The target is a GAD-like domain protein, with this sequence: MVEIADFVPHAPVPREIVDEYRGRVPDELIEVWETYGYGTFGEGFLRIIDPNLYEAEVGDCIGKTQGDGIAIPVMTTGLGDLITWEPSVGVIGILYREMRTVGLGSMDAFLTLTYLDGAEHLSDTLNWDIFPEAVAAHGELPYDQSFIFVPLLSMGGEAKVENLHKRDTIASIQVAVDLQGIIGH

The starting design is a 90-residue minibinder: MDLAEKFKELLKKVFKDFNGFDEKNYDRVVELFKKYYKNNPKADVDDFFKEALEEYRKSDDKEYKKFLRFVLITNHSAFKKFFEEYVKNQ

Predicted starting complex, target first:
């Protein structure tokens, strides 16, 4: 049974989405959708999102997959990262702010490690540490927004809380790719 | 070279850029692999990783738990290739 300690619901996942993705995403994510819905967890850092919306809006921003060319957007972070499911390899973080990807293991491992030791795990994998500082300095994020470095780190920006600004997550991914190119090209 | 030694080589290769883990952590994961493989000779990488996640739940050793988190998330495709090449093709 999947457990999320601090889930803040945004909206239920429509049955049509659950039915469309059954067998295409891990059973653990189906359980999250049915139990919790779209929403926020990980102290506001992680978001369960609509895969159809994100495919339509940022699918061309994913870049080179780690496996056989299938990547399904399933989460985002409050620092503007996209998290995909690749059936052949697992959960992948796409960190546009750092122009790199990171493997996050199976869906079961990611959700369980986040539940058991989330702050330490997210710090080790997604450079989470600046996020609670940003919340303290700039306030909580809406579900669809992230803290984005302005200027982008790739463009000479410094990784400081003072340089983080609330931005629409989808738009920020699009802008990052427009300015930096697709990761892995 | 036996299967356990090949698995340890894989771990060292996967973690070549992560300094600071004590050799004992590698040995403990290798022992977990040996024990699991002995009872599950055709298991795939995902079956082993479920066992590694249970080891994580049971352990109270902070350094070993950190090592296990990196095993569970790092370079899954390399572990998958190892299991396909050396475990399933025996």
């Amino acid at each position: 049974m999947v457990e999320i300690a601090d889930f803040v619901p945004h909206a239920p996942v429509p049955r049509e989405i659950v039915d469309e993705y059954r067998g295409r995403v891990p059973d653990e994510l189906i359980e999250v959708w049915e139990t919790y819905g779209y929403g926020t967890f990980g102290e506001g850092f992680l978001r369960i999102i609509d895969p159809n919306l994100y495919e339509a809006e940022v699918g061309d921003c994913i870049g080179k997959t780690q496996g056989d060319g299938i990547a399904i957007p399933v989460m985002t972070t409050g620092l503007g990262d996209l998290i995909t499911w690749e059936p052949s390899v697992g959960v992948i973080g796409i960190l546009y702010r750092e122009m790199r990807t990171v493997g996050l293991g199976s869906m079961d491992a990611f959700l369980t490690l986040t539940y058991l030791d989330g702050a330490e795990h997210l710090s080790d994998t997604l450079n989470w540490d600046i996020f609670p500082e940003a919340v303290a300095a700039h306030g909580e994020l809406p579900y669809d927004q992230s803290f984005i470095f302005v200027p982008l780190l790739s463009m000479g920006g410094e990784a400081k809380v003072e340089n983080l600004h609330k931005r629409d997550t989808i738009a920020s991914i699009q802008v990052a790719v427009d300015l930096q190119g697709i990761i892995g090209h | 070279m036996d299967l356990a030694e090949k698995f340890k080589e894989l771990l060292k290769k996967v973690f070549k850029d992560f300094n600071g883990f004590d050799e004992k952590n590698y040995d403990r994961v290798v022992e977990l692999f040996k024990k699991y493989y002995k009872n599950n000779p055709k298991a795939d990488v995902d079956d082993f990783f479920k066992e590694a996640l249970e080891e994580y739940r049971k352990s109270d050793d902070k350094e070993y738990k950190k090592f296990l988190r990196f095993v569970l998330i790092t370079n899954h495709s390399a572990f998958k290739k190892f299991f396909e090449e050396y475990v399933k093709n025996q």

Every structure and binding change described here is a computed prediction, not a measurement.

## Step 1: Y56W

Is the Y56W variant an improvement over the reference, the best binder so far and for now the starting design? No, predicted binding is worse.

Y56, on binder helix 3, rests against target L113 and L116 and hydrogen-bonds to D117. With tryptophan, the binder cannot be placed reliably. The larger ring lacks the hydroxyl and may simply be too bulky here.

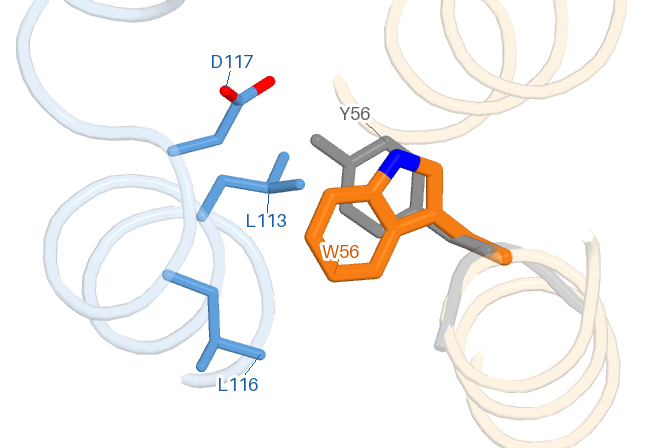
Y56W beside target L113, L116 and D117, with the old side chain gray, the new one orange and target residues blue. Throughout, dashed lines are the polar contacts of just the one model drawn; the text goes by what most predictions agree on, which may be fewer bonds.

## Step 2: L53Y

True or false: the L53Y variant and the reference bind about equally? False; the variant is predicted to bind far worse.

L53, also on binder helix 3, lies against target T112, and tyrosine leaves the binding position uncertain. A long, rigid ring probably cannot fit where leucine does.

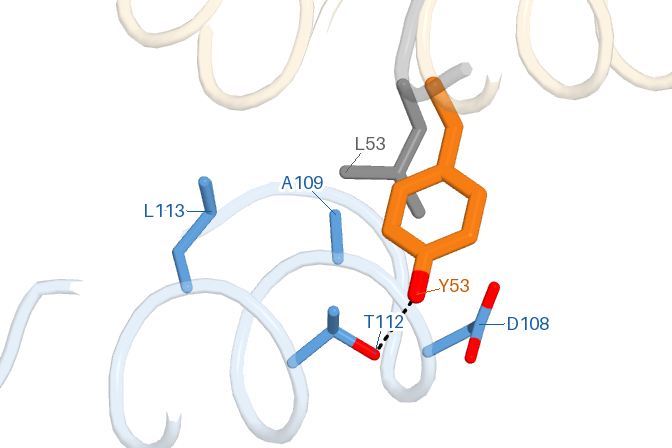
L53Y beside target D108, A109, T112 and L113.

## Step 3: L53S

Does L53S improve binding? No, it makes predicted binding far worse.

Again no dependable complex emerges. Serine is probably too short and polar to cover target T112. Together with the tyrosine result, this suggests a need for a medium-sized hydrophobic side chain.

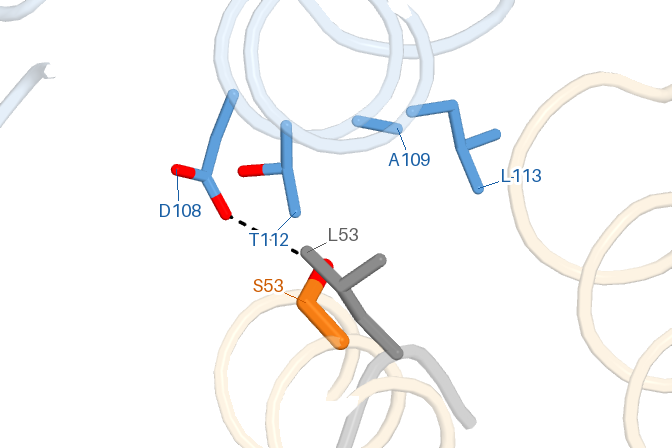
L53S beside target D108, A109, T112 and L113.

## Step 4: H76Y

Will H76Y let the binder engage the target more strongly? Yes, far more strongly in the prediction, and this variant becomes the reference.

On binder helix 5, histidine hydrogen-bonds to the backbone of target V89. Tyrosine instead spreads across V89, G90, G105 and S106, and glycines leave backbone exposed for a flat ring to cover. Elsewhere, binder K50 gains salt bridges to target E28 and D108, and binder R69 replaces K65 as the partner of target D117. The gain may reflect both the broader packing and this resettling.

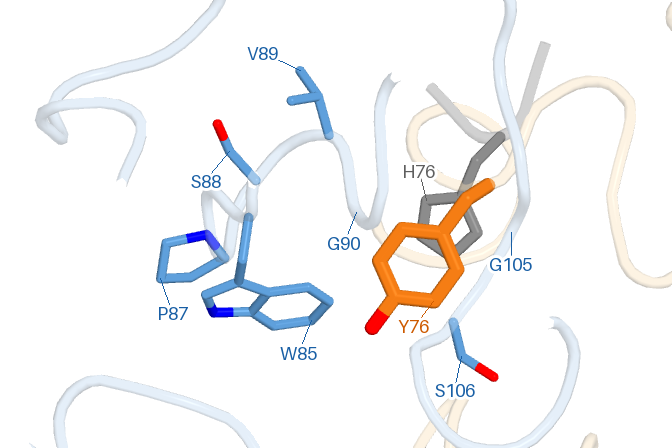
H76Y among target W85, P87, S88, V89, G90, G105 and S106.

## Step 5: D46H and F49S

Do you think D46H with F49S leaves the target bound more firmly? No, far less firmly, the prediction says.

Both helix 3 residues originally just graze target S106. Afterward, H46 brushes target E28 and D108, and S49 brushes target S106 and A109. Such faint contacts do not explain the loss, and neither swap can be blamed alone.

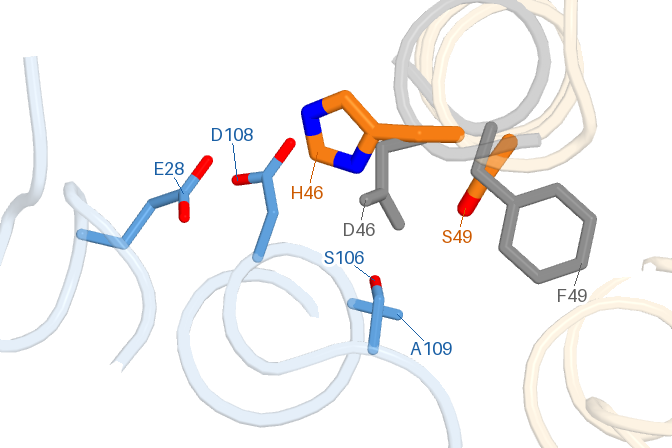
D46H and F49S near target E28, S106, D108 and A109.

## Step 6: F70K

What would you expect F70K to do to binding, if anything? It is predicted to strengthen it, so the swap is kept.

Neither side chain at this helix 4 position keeps in touch with the target, so contacts offer no explanation. A charged, helix-friendly lysine may suit the binder's own structure better.

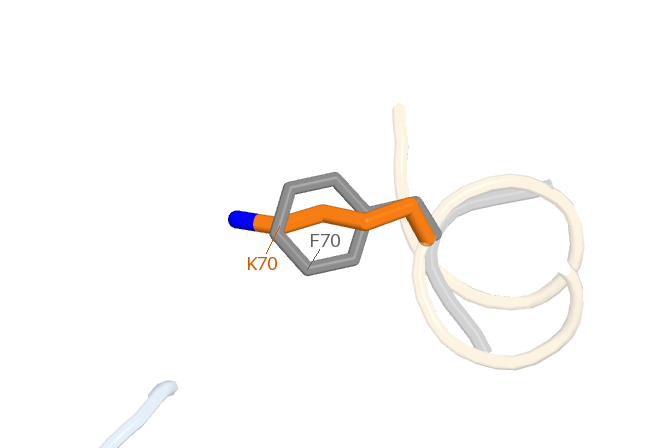
F70K, with no target residue close enough to draw.

## Step 7: Y36A and K88Q

Is the variant with Y36A and K88Q an improvement over the reference? Yes, a predicted improvement, and both swaps carry forward.

These positions, on helices 2 and 5, have no lasting target contact before or after. Binder F49 settles against target S106, while salt bridges vanish from binder K50 to target E28 and D108, and from binder R69 to target E120. The cause of the gain is unclear, but those bridges appear dispensable here.

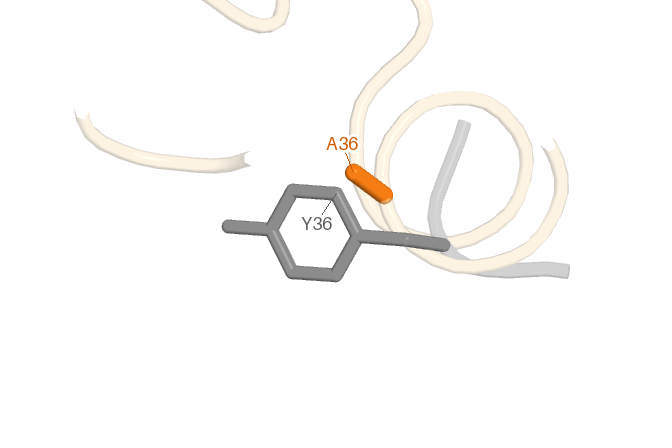
Y36A, with the old binder laid onto the new pose and no target residue close enough to draw.

## Step 8: F15L and F49N

True or false: the variant with F15L and F49N binds about as well as the reference? False; it is predicted to bind better, and becomes the reference.

Position 15, on helix 1, holds no target contact either way. The smaller, polar N49 only skims target S106, where phenylalanine was packed. Binder R69 now leans on target L113 and E120 and moves a salt bridge from D117 to E120, while binder K80 leaves target S88. Reseating the arginine may help, but neither swap can claim the credit alone.

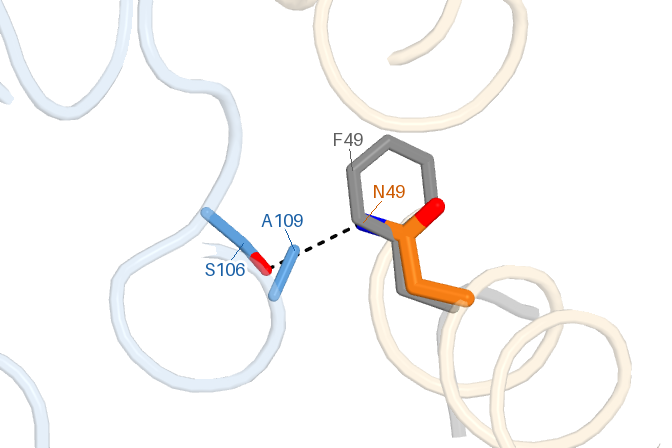
F49N near target S106 and A109.

## Step 9: R69K and F79S

Does R69K with F79S improve binding? No, the predicted effect is roughly neutral, so the reference stands.

On helix 4, lysine retains arginine's contact with target L113 and salt bridge to D124, trades E120 for D117, and hydrogen-bonds to H121. Position 79, on helix 5, stays out of the interface. Either long, positive side chain seems able to serve this acidic patch.

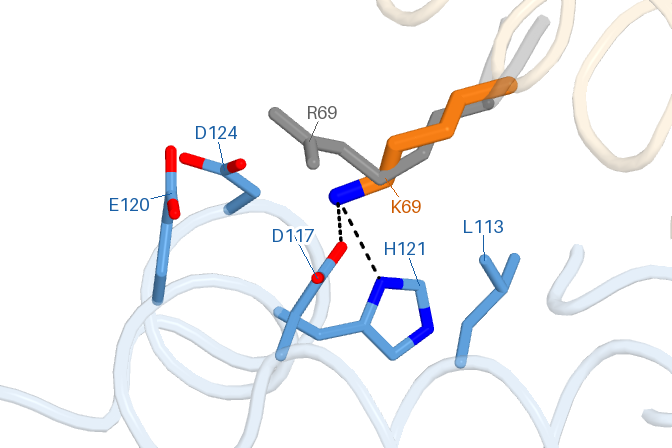
R69K among target L113, D117, E120, H121 and D124.

## Step 10: L53G and R69T

Will L53G with R69T let the binder engage more strongly? No, it is expected to engage far less strongly.

In the reference, L53 nestles among target D108, A109, T112 and L113, and binder R69 pairs with target E120 and D124. Glycine has no side chain to pack, and threonine lacks arginine's reach and charge. Either loss could explain why no reliable complex is found.

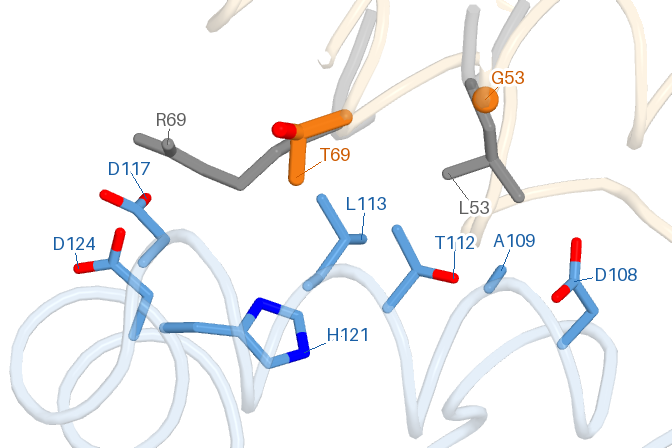
L53G and R69T with target D108, A109, T112, L113, D117, H121 and D124.

## Step 11: R69K and I73Y

Would you say R69K with I73Y holds the target more firmly than the reference does? No, less firmly, as modelled.

I73, on binder helix 4, touches target L104. Tyrosine keeps that contact, reaches H121 and T125, and adds a backbone-to-backbone hydrogen bond with G105. Binder K69 pairs with target D117 and D124, as in step 9. That casts suspicion on the bulky tyrosine without isolating it, and shows that extra contacts need not help.

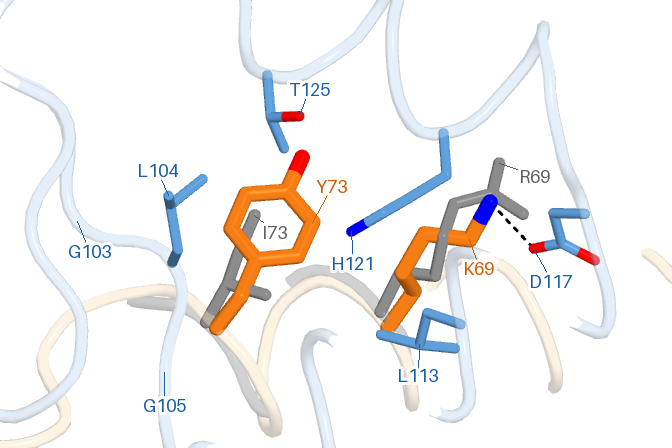
R69K and I73Y with target G103, L104, G105, L113, D117, H121 and T125.

## Step 12: L53G and Y56N

What would you expect L53G with Y56N to do to binding? The prediction is that they weaken it greatly.

The swaps remove the leucine covering target T112 and its neighbors, and the ring lying on target L113, L116 and D117. The binder's placement becomes uncertain. Earlier steps suggest that losing leucine could suffice, though the two effects are not separated.

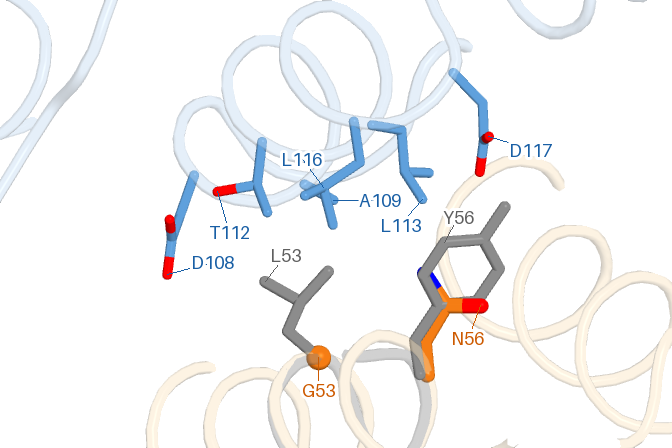
L53G and Y56N laid onto the earlier design's pose, with target D108, A109, T112, L113, L116 and D117.

## Step 13: N49K

Is the N49K variant an improvement over the reference? No, it is a large predicted setback.

Lysine gives up asparagine's light touch on target S106. Binder L72 loses target A109 and binder Y76 loses target G90, although binder I73 gains target H121. The long, charged side chain may disturb how neighboring helices sit.

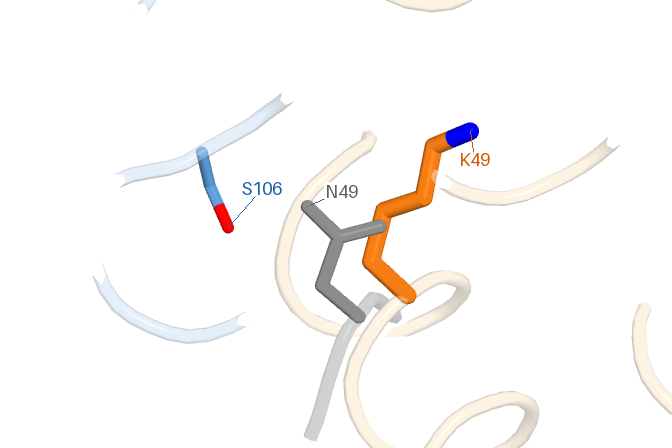
N49K near target S106.

## Step 14: Y76H

True or false: the Y76H variant and the reference bind about equally? True, as computed, so tyrosine stays.

Histidine gives up target V89 and G90 but lies against G105 and S106, unlike in the starting design. Perhaps the binder now seats either ring adequately, which would make tyrosine's large advantage in step 4 dependent on the surrounding sequence.

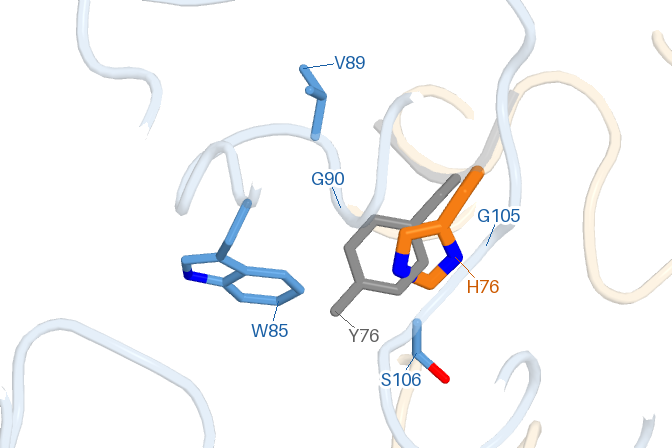
Y76H among target W85, V89, G90, G105 and S106.

## Step 15: Y56E

Does Y56E improve binding? No, it is predicted to be roughly neutral, and is not kept.

Glutamate still touches target L113, but loses L116 and the hydrogen bond to D117, whose negative charge now sits near its own. Neighbors may compensate: binder R57 reaches target L116, and binder R69 forms a salt bridge with target D117.

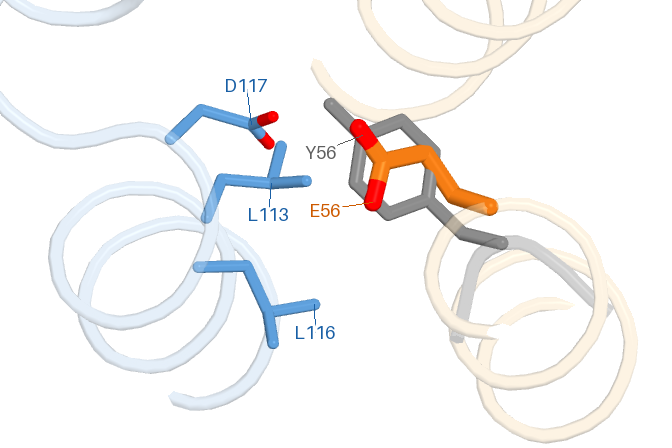
Y56E beside target L113, L116 and D117.

## Step 16: L72P

Will L72P let the binder engage the target more strongly? No, far less strongly in the prediction.

Both residues touch target A109, so the explanation probably lies in the binder's backbone. Proline lacks the amide hydrogen needed for helical hydrogen bonding and may distort helix 4, which also carries R69 and I73.

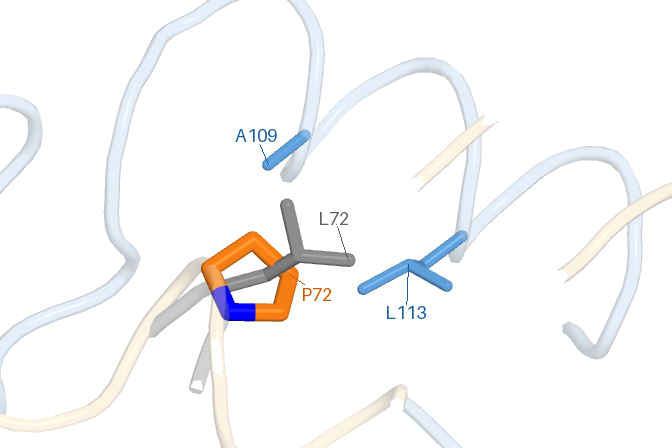
L72P near target A109 and L113.

## Step 17: I73H

Do you think I73H leaves the target bound more firmly? No, about as firmly by prediction, so the reference stands.

Histidine exchanges isoleucine's hydrophobic contact with target L104 for contacts with H121 and T125, including a hydrogen bond to H121. The new interactions seem to balance the lost one.

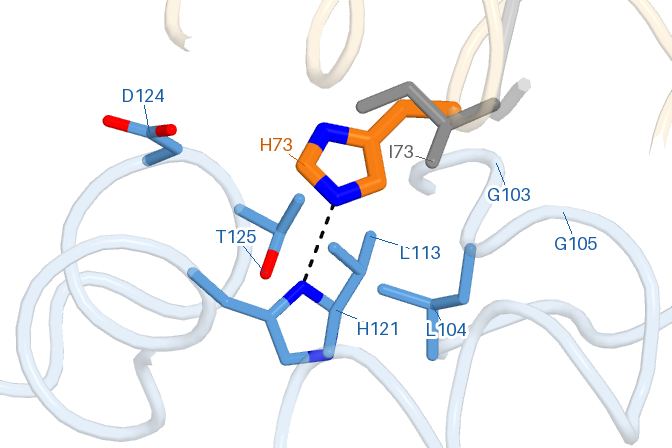
I73H among target G103, L104, G105, L113, H121, D124 and T125.

## What this target wants

The best design overall comes from step 8. It carries F15L, Y36A, F49N, F70K, H76Y and K88Q, has a confidently modelled interface, and is predicted to bind far better than the start.

Its sequence is: MDLAEKFKELLKKVLKDFNGFDEKNYDRVVELFKKAYKNNPKADVDDFNKEALEEYRKSDDKEYKKFLRKVLITNYSAFKKFFEEYVQNQ

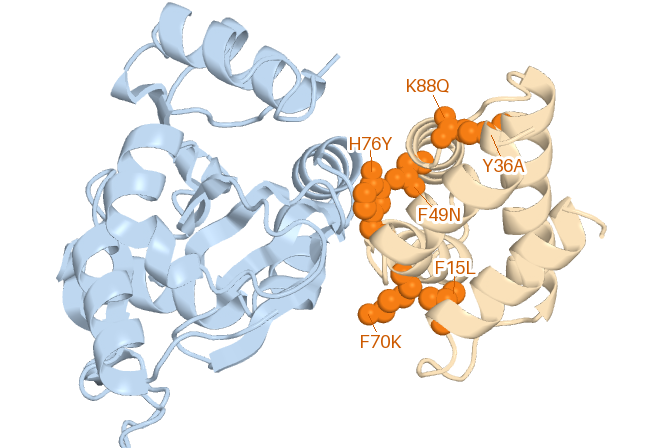
The final complex, with the target pale blue, the binder pale orange and side chains that differ from the start as orange spheres.

The predictions favor leucine at binder position 53, fitted against the target helix around T112, and a long, positive side chain at 69, facing target D124 and its acidic neighbors. Binder Y56 covers target L113, L116 and D117, though glutamate is tolerated. Binder L72 meets target A109, and position 73 accepts isoleucine against target L104 or histidine against target H121. At binder position 76 they favor a ring over target G105 and S106, with tyrosine the safer choice across sequences, while binder S77 rests on target V89.

They disfavor a much larger or smaller residue at binder position 53, tryptophan at 56, lysine at 49, proline at 72, and the pairs D46H with F49S and R69K with I73Y. They also reward some swaps outside the interface, such as F70K, so the rest of the binder deserves attention too.